The target was a DUF4939 domain-containing protein from Cyprinoidei, possibly a single domain of it: MARPASFSGEAALCSGFLLQCSLYLEMQPHLFVTDRAKVSFIISLLSGRALQWAEALWTAQSPQIHSLEGFVKHFREVFGQSTTE

The starting design was a 92-residue minibinder: SRRRRLSRSGALRALRRGRRAERALERREAAGDPDIQDLVVEALAAVKILMHMLSALAAAHDSGDDDLVDRSNRLVHISMRQFSDALRRLNS

Folding the sequences together gives this model.
């Protein structure tokens, strides 16, 4: 499976980017064993404002970089489209 | 002092070295060695963050704001340490 395209922070692309990352990680569970590695992979695909946001978490060693679920939840809150709910 | 302030040209030279390191790590990521893959992707994340911080430091020099240069330089040193730590784990 091809590596997912990079993400720079466009809200309309957020859900598609995260889905592509999830599929890529699930197809190679032997290569991405820990949540830290999975989060690191996602960060390696970021650019622009998205990378700028992630660097703050990374340099502060935020607990969110140790949990895929926590990272993705916060990522959607920051870059995702608002829901009606 | 063991902490060194990078000049604008120093930041740009480090950025070029970071791009070379990133390409080498991308080749290793593509090789898919299961023994080290977690460490490779961690090092990739760290070097991308370091390169972004180096670019910001170069821009800070262009601004003429000494306080911004100092803050940007501190972030570069933090990022250099994190990248160095990731490389140490990868090579251990």
């Amino acid at each position: 499976m091809a590596r997912p395209a990079s993400f720079s922070g466009e809200a309309a692309l957020c859900s598609g980017f995260l889905l592509q990352c999830s599929l890529y990680l699930e197809m190679q569970p032997h290569l991405f064993v820990t949540d830290r590695a999975k989060v690191s992979f996602i960060i390696s695909l970021l650019s622009g404002r998205a990378l700028q946001w992630a660097e703050a978490l990374w340099t502060a060693q935020s607990p969110q970089i140790h949990s895929l679920e926590g990272f993705v939840k916060h990522f959607r809150e920051v870059f995702g489209q608002s829901t009606t709910e | 002092s063991r902490r060194r302030r990078l000049s604008r040209s120093g930041a740009l030279r480090a950025l070029r070295r970071g791009r070379r390191a990133e390409r080498a790590l991308e080749r290793r990521e593509a090789a898919g060695d299961p023994d080290i893959q977690d460490l490779v992707v961690e090092a990739l994340a760290a070097v991308k963050i370091l390169m972004h911080m180096l670019s910001a430091l170069a821009a800070a020099h262009d601004s003429g704001d000494d306080d911004l240069v100092d803050r940007s330089n501190r972030l570069v040193h933090i990022s250099m340490r994190q990248f160095s730590d990731a490389l140490r784990r990868l090579n251990s």

The site was mostly helical. The binder's second helix lay along it, with Val41, Ala45, Ile49 and His52 facing a surface formed by the target's Ala37, Ser40, Ile43, Leu51, Glu55 and Trp58. At one end, the binder's first helix and the loop after it approached the target's Tyr24 and Leu31. Along one side, its third helix met the target's Trp58 and Thr59.

All structures and outcomes here were computed rather than measured, so any effect on binding is a prediction that may be mistaken. Each step was made on the best design so far, called the working design, and was compared with it.

## Step 1: V41S

V41S ranked far lower than the starting design. The binder's Val41, in the second helix, had rested against the target's Ala37 and Ser40, and with serine there the complex could not be placed with confidence. Serine is smaller and polar, so it probably left a gap and put a hydroxyl where a nonpolar surface had fitted.

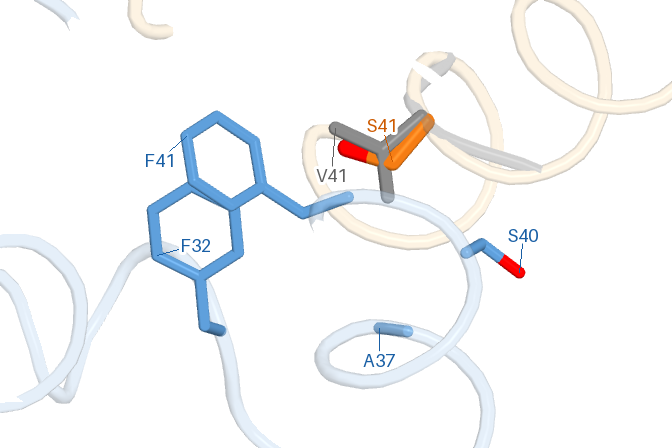
V41S overlaid on the earlier pose near the target's Phe32, Ala37, Ser40 and Phe41, with the old side chain gray, the new one orange and target residues blue. In every panel, a dashed line is a polar contact in that particular model; only those that persist from model to model count as bonds in the text.

## Step 2: Q82S

Q82S also ranked far lower. From the binder's third helix, Gln82 had hydrogen-bonded to both the backbone and the side chain of the target's Trp58. The variant had no reliable pose. A glutamine amide can donate and accept hydrogen bonds at some distance from its helix, and serine probably could not reproduce that arrangement.

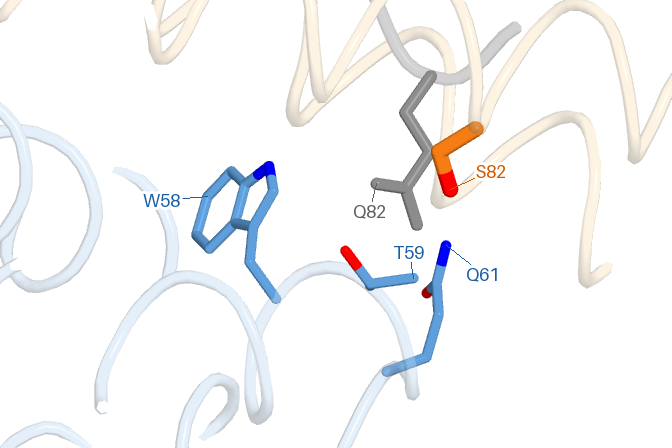
Q82S beside the target's Trp58, Thr59 and Gln61.

## Step 3: Q37F/I49R

The pair Q37F/I49R ranked lower. In the binder's second helix, Gln37 had leaned on the target's Leu31, while Ile49 had sat among the target's Ile43, Glu55 and Trp58. No dependable complex emerged. Arginine might pair with Glu55, but it would also bring charge into a largely hydrophobic patch. The phenylalanine could have contributed as well.

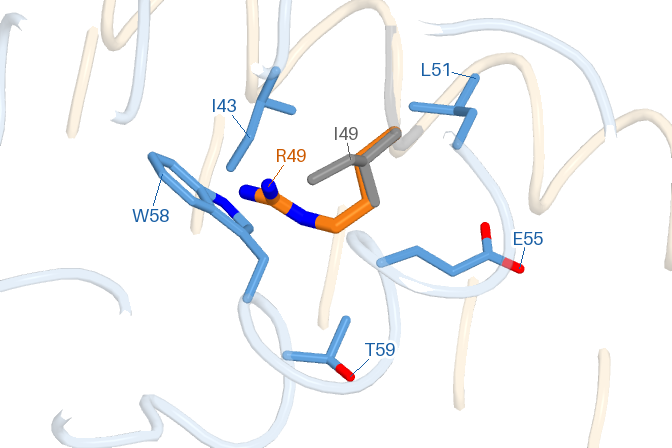
I49R overlaid on the earlier pose near the target's Ile43, Glu55 and Trp58.

## Step 4: K48L

With K48L, the design ranked lower. The binder's Lys48 had lain against the target's Ser44, and the leucine variant's position on the target was uncertain. Lysine can pack with its carbon chain while keeping its charged tip in water, which may have suited this polar neighbor better than a branched, wholly nonpolar side chain.

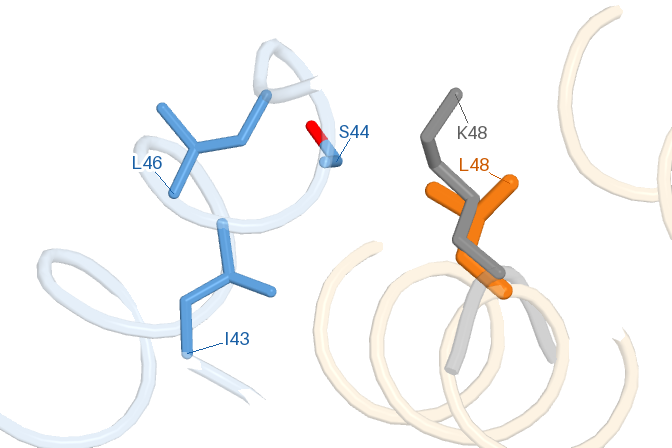
K48L beside the target's Ile43, Ser44 and Leu46.

## Step 5: D38K

The charge reversal D38K ranked lower. Asp38, early in the binder's second helix, had touched the target's Ala37, and the lysine left no convincing pose to inspect. A short acidic side chain can accept hydrogen bonds from nearby backbone, which lysine cannot. The longer, positive residue may also have been unwelcome near the target's Arg36.

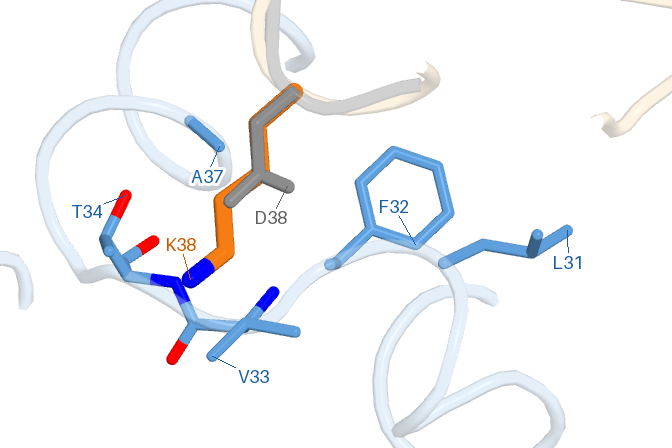
D38K overlaid on the earlier pose near the target's Val33, Thr34 and Ala37.

## Step 6: A45T/I49N

Together, A45T/I49N ranked far lower. The binder's Ala45 had nestled against the target's Ser40, Ile43 and Trp58, and Ile49, one turn along, shared the last two partners. The variant was not confidently docked. Threonine added branched bulk in a close fit and asparagine replaced hydrocarbon with an amide, so either could have disturbed the center of the interface.

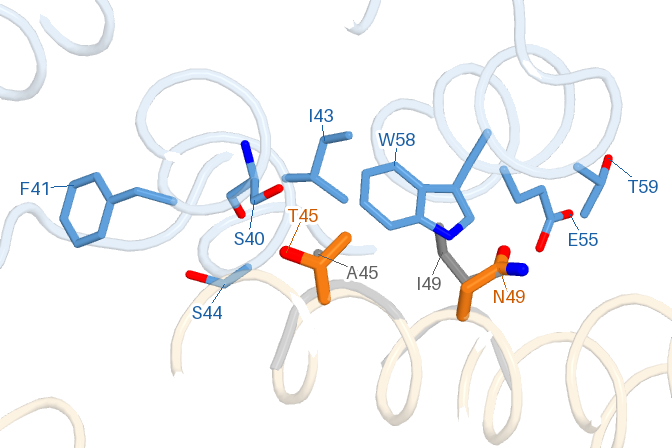
A45T/I49N overlaid on the earlier pose near the target's Ser40, Ile43, Glu55 and Trp58.

## Step 7: D33P

D33P ranked lower. Asp33, in the loop between the binder's first two helices, had only grazed the target's Leu31, so its contacts did not explain the loss of a reliable pose. Proline restricts the backbone, and a second one just before Pro34 may have reshaped the loop.

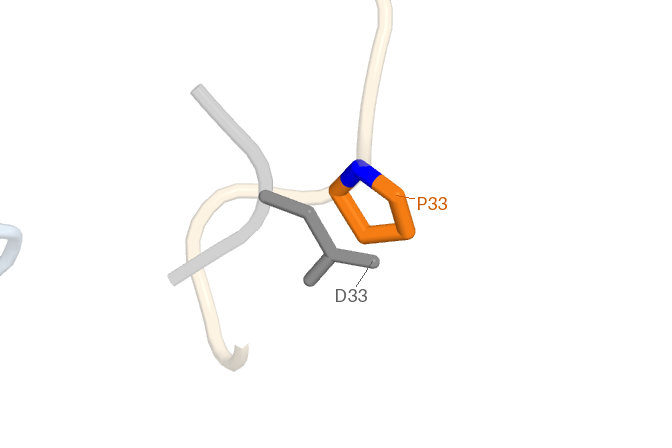
D33P, with no target residue close enough to be drawn.

## Step 8: Q37T/I49L

Q37T/I49L came out ranked far lower. The binder's Gln37 had covered the target's Leu31 and Ile49 had met Ile43, Glu55 and Trp58, but the variant's contacts could not be established. Leucine preserves hydrophobicity while moving the branch point, so shape may have mattered at position 49. Equally, the shorter, branched threonine may have served poorly at position 37.

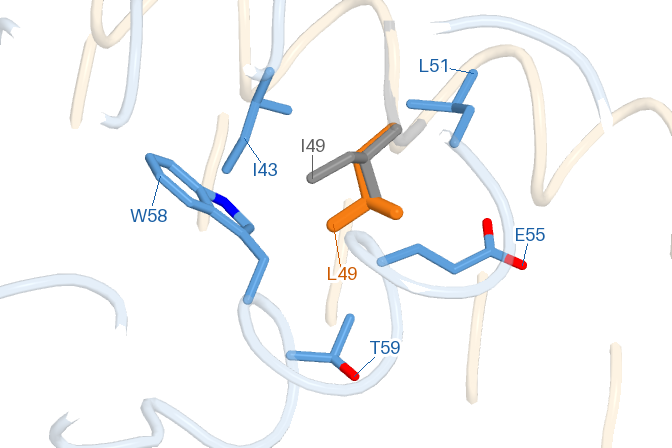
I49L overlaid on the earlier pose near the target's Ile43, Glu55 and Trp58.

## Step 9: D33K/A45F

Combining mutations as D33K/A45F gave a design that ranked far lower. The binder's Asp33 had been marginal to the interface, whereas Ala45 had been enclosed by the target's Ser40, Ile43 and Trp58. No trustworthy complex was obtained. Crowding by the phenyl ring seemed the likelier cause, although the loop mutation was not tested separately.

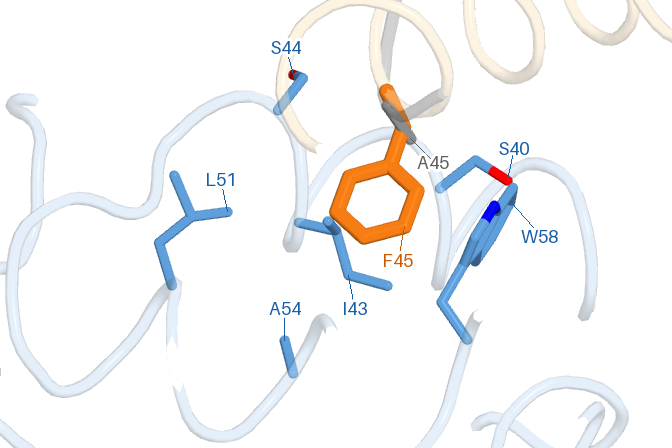
A45F overlaid on the earlier pose near the target's Ser40, Ile43 and Trp58.

## Step 10: S79A

The small mutation S79A ranked lower. Ser79, in the binder's third helix, had only brushed the target's Thr59, yet the docking became uncertain without its hydroxyl. Alanine normally suits a helix, and the contacts offered no clear explanation.

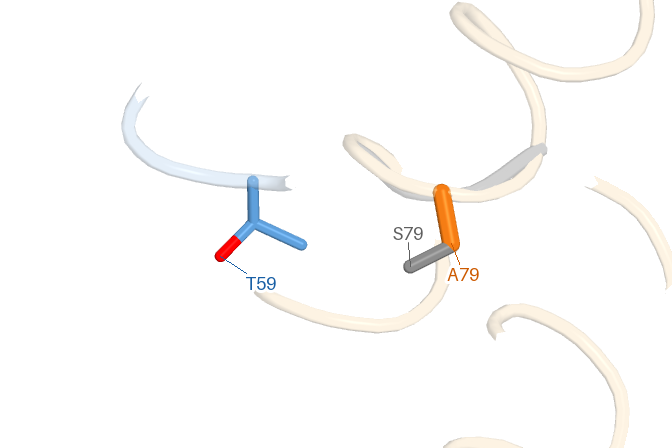
S79A overlaid on the earlier pose near the target's Thr59.

## Step 11: Q37P

Q37P ranked lower too, leaving the starting sequence as the working design. Here the binder's Gln37, which had rested on the target's Leu31, was changed alone, and the result had no dependable pose. Proline lacks glutamine's reach and may have distorted the start of the second helix. Like phenylalanine and threonine, it also removed a flexible, amide-tipped side chain.

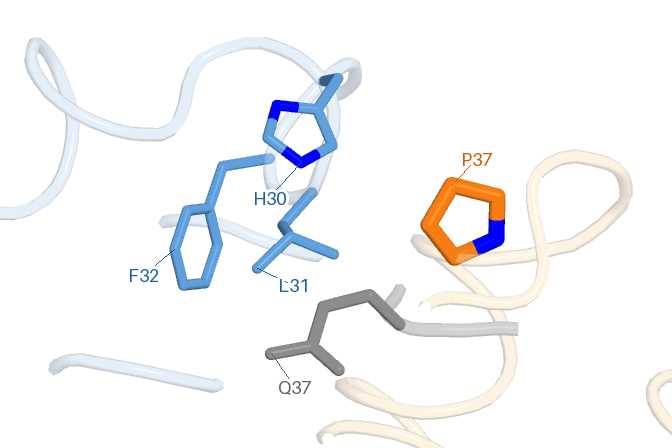
Q37P beside the target's His30, Leu31 and Phe32.

## Step 12: E29L

E29L ranked higher and became the working design. Near the end of the binder's first helix, Glu29 had hydrogen-bonded to the target's Tyr24, whereas Leu29 settled against the target's Phe32. Covering an aromatic ring with hydrocarbon was probably worth more than the polar contact it replaced.

Elsewhere, the binder's Asp38 gained a hydrogen bond to the backbone of the target's Thr34. The binder's Gln82 gave up its bond to the Trp58 side chain and gained one to the backbone of Thr59.

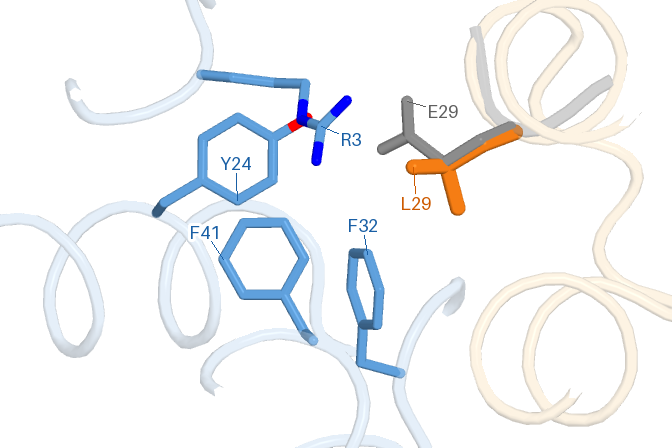
E29L beside the target's Arg3, Tyr24, Phe32 and Phe41.

## Step 13: L44M

L44M ranked lower than the new working design. Leu44, in the binder's second helix, had packed against the target's Ser44, but methionine held no consistent contact with the target. The binder's Lys48 picked up the target's Leu51, while Asp38 lost its bond to the Thr34 backbone. The more flexible methionine may have held this edge less firmly than leucine did.

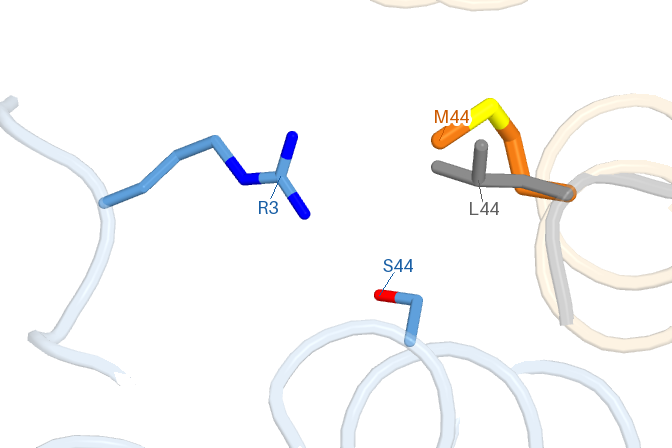
L44M beside the target's Arg3 and Ser44.

## Step 14: E26L

With E26L the design ranked higher, and the mutation was kept alongside E29L. Glu26, in the binder's first helix, had formed a salt bridge with the target's Arg3, and leucine packed against that same arginine. Exposed salt bridges often contribute little, and leucine may have done better by covering the arginine's carbon chain and extending the nonpolar surface beside Leu29.

The binder's Lys48 moved from the target's Ser44, where it had also bonded to the backbone, to Leu51. Val41 lost a contact with the target's Phe41.

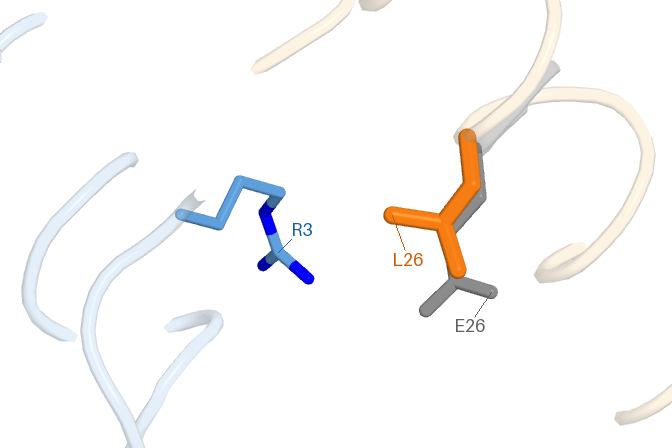
E26L beside the target's Arg3.

## Step 15: S9A/M53Q

S9A/M53Q ranked higher, and both mutations joined the working design. Position 9, in the binder's first helix, had no persistent target contact before or after. In the second helix, Met53 had simply lain against the target's Glu55, while Gln53 kept that packing and added a hydrogen bond. An amide is a natural partner for a carboxylate, but alanine may also have stabilized the first helix, so the gain could not be assigned to either alone.

The binder's Asp38 now touched the target's Val33, Val41 regained Phe41, and Lys48 returned from Leu51 to Ser44.

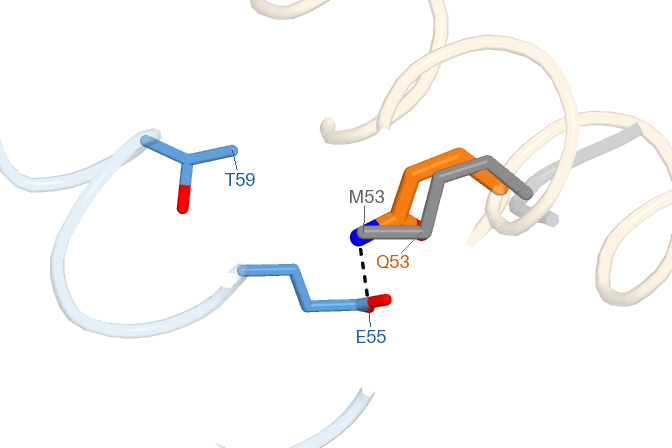
M53Q beside the target's Glu55 and Thr59.

## Step 16: G32F/I49R

G32F/I49R ranked far lower. The binder's loop residue Gly32 had scarcely reached the target's Leu31, while Ile49 had still been seated among Ile43, Glu55 and Trp58. The variant could not be positioned reliably. Arginine again seemed a poor match for that patch, but replacing glycine with a bulky aromatic could also have strained the loop.

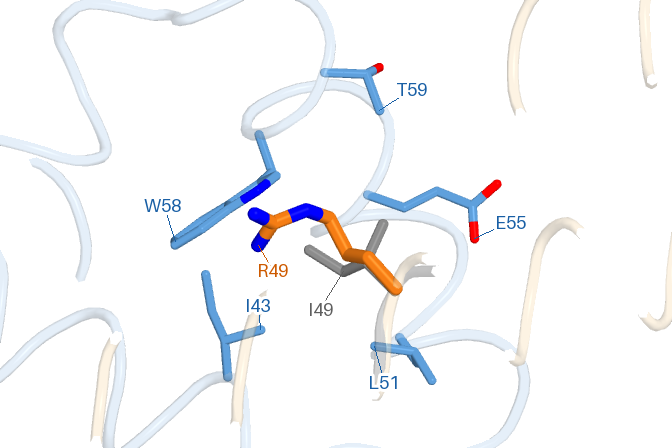
I49R overlaid on the earlier pose near the target's Ile43, Leu51, Glu55 and Trp58.

## Step 17: Q82S

Repeated on the current working design, Q82S ranked lower and was not kept. The binder's Gln82 had been bonded to the backbone of the target's Trp58 and Thr59. This time the complex retained a pose, in which Ser82 bonded to the Trp58 side chain but made neither backbone bond. That suggested glutamine's reach mattered, and the intervening mutations may have cushioned its loss.

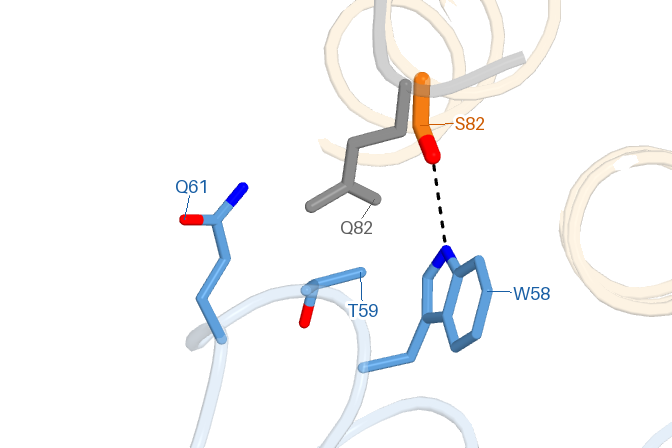
Q82S beside the target's Trp58, Thr59 and Gln61.

## The final design and what the target wants

The best design came from step 15 and carried S9A/E26L/E29L/M53Q. It ranked far higher than the start, with a confidently predicted interface.

Its sequence was: SRRRRLSRAGALRALRRGRRAERALLRRLAAGDPDIQDLVVEALAAVKILMHQLSALAAAHDSGDDDLVDRSNRLVHISMRQFSDALRRLNS

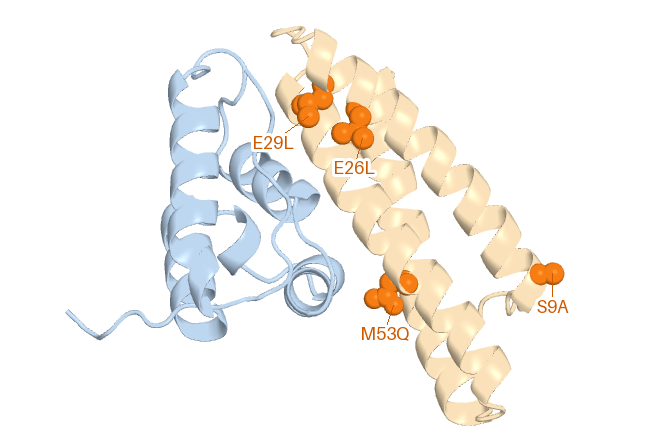
The final complex, with the target pale blue, the binder pale orange and the side chains that differ from the start as orange spheres.

The predictions favored a closely fitted, nonpolar center on the binder's second helix. Val41 met the target's Phe32, Ala37, Ser40 and Phe41, the small Ala45 fitted against Ile43 and Trp58, and Ile49 covered those two residues beside Glu55. The evidence for positions 45 and 49 came only from paired mutations. At the edges, leucine was preferred to glutamate at binder positions 26 and 29, facing the target's Arg3 and Phe32, and to methionine at position 44.

Around that center, the predictions favored polar side chains of the right length. The binder's Asp38 bonded to the target's Val33–Thr34 loop, Gln82 reached the backbone of Trp58 and Thr59, and Gln37 and Lys48 were best left in place. His52 and Gln53 both bonded to the target's Glu55, and Glu42 paired with Arg36, although none of those three was tested alone.

The mutations to avoid, on these predictions, were serine at binder position 41 or 82, lysine at 38, leucine at 48, proline at 33 or 37 and alanine at 79, and probably added bulk at 45 or any departure from isoleucine at 49.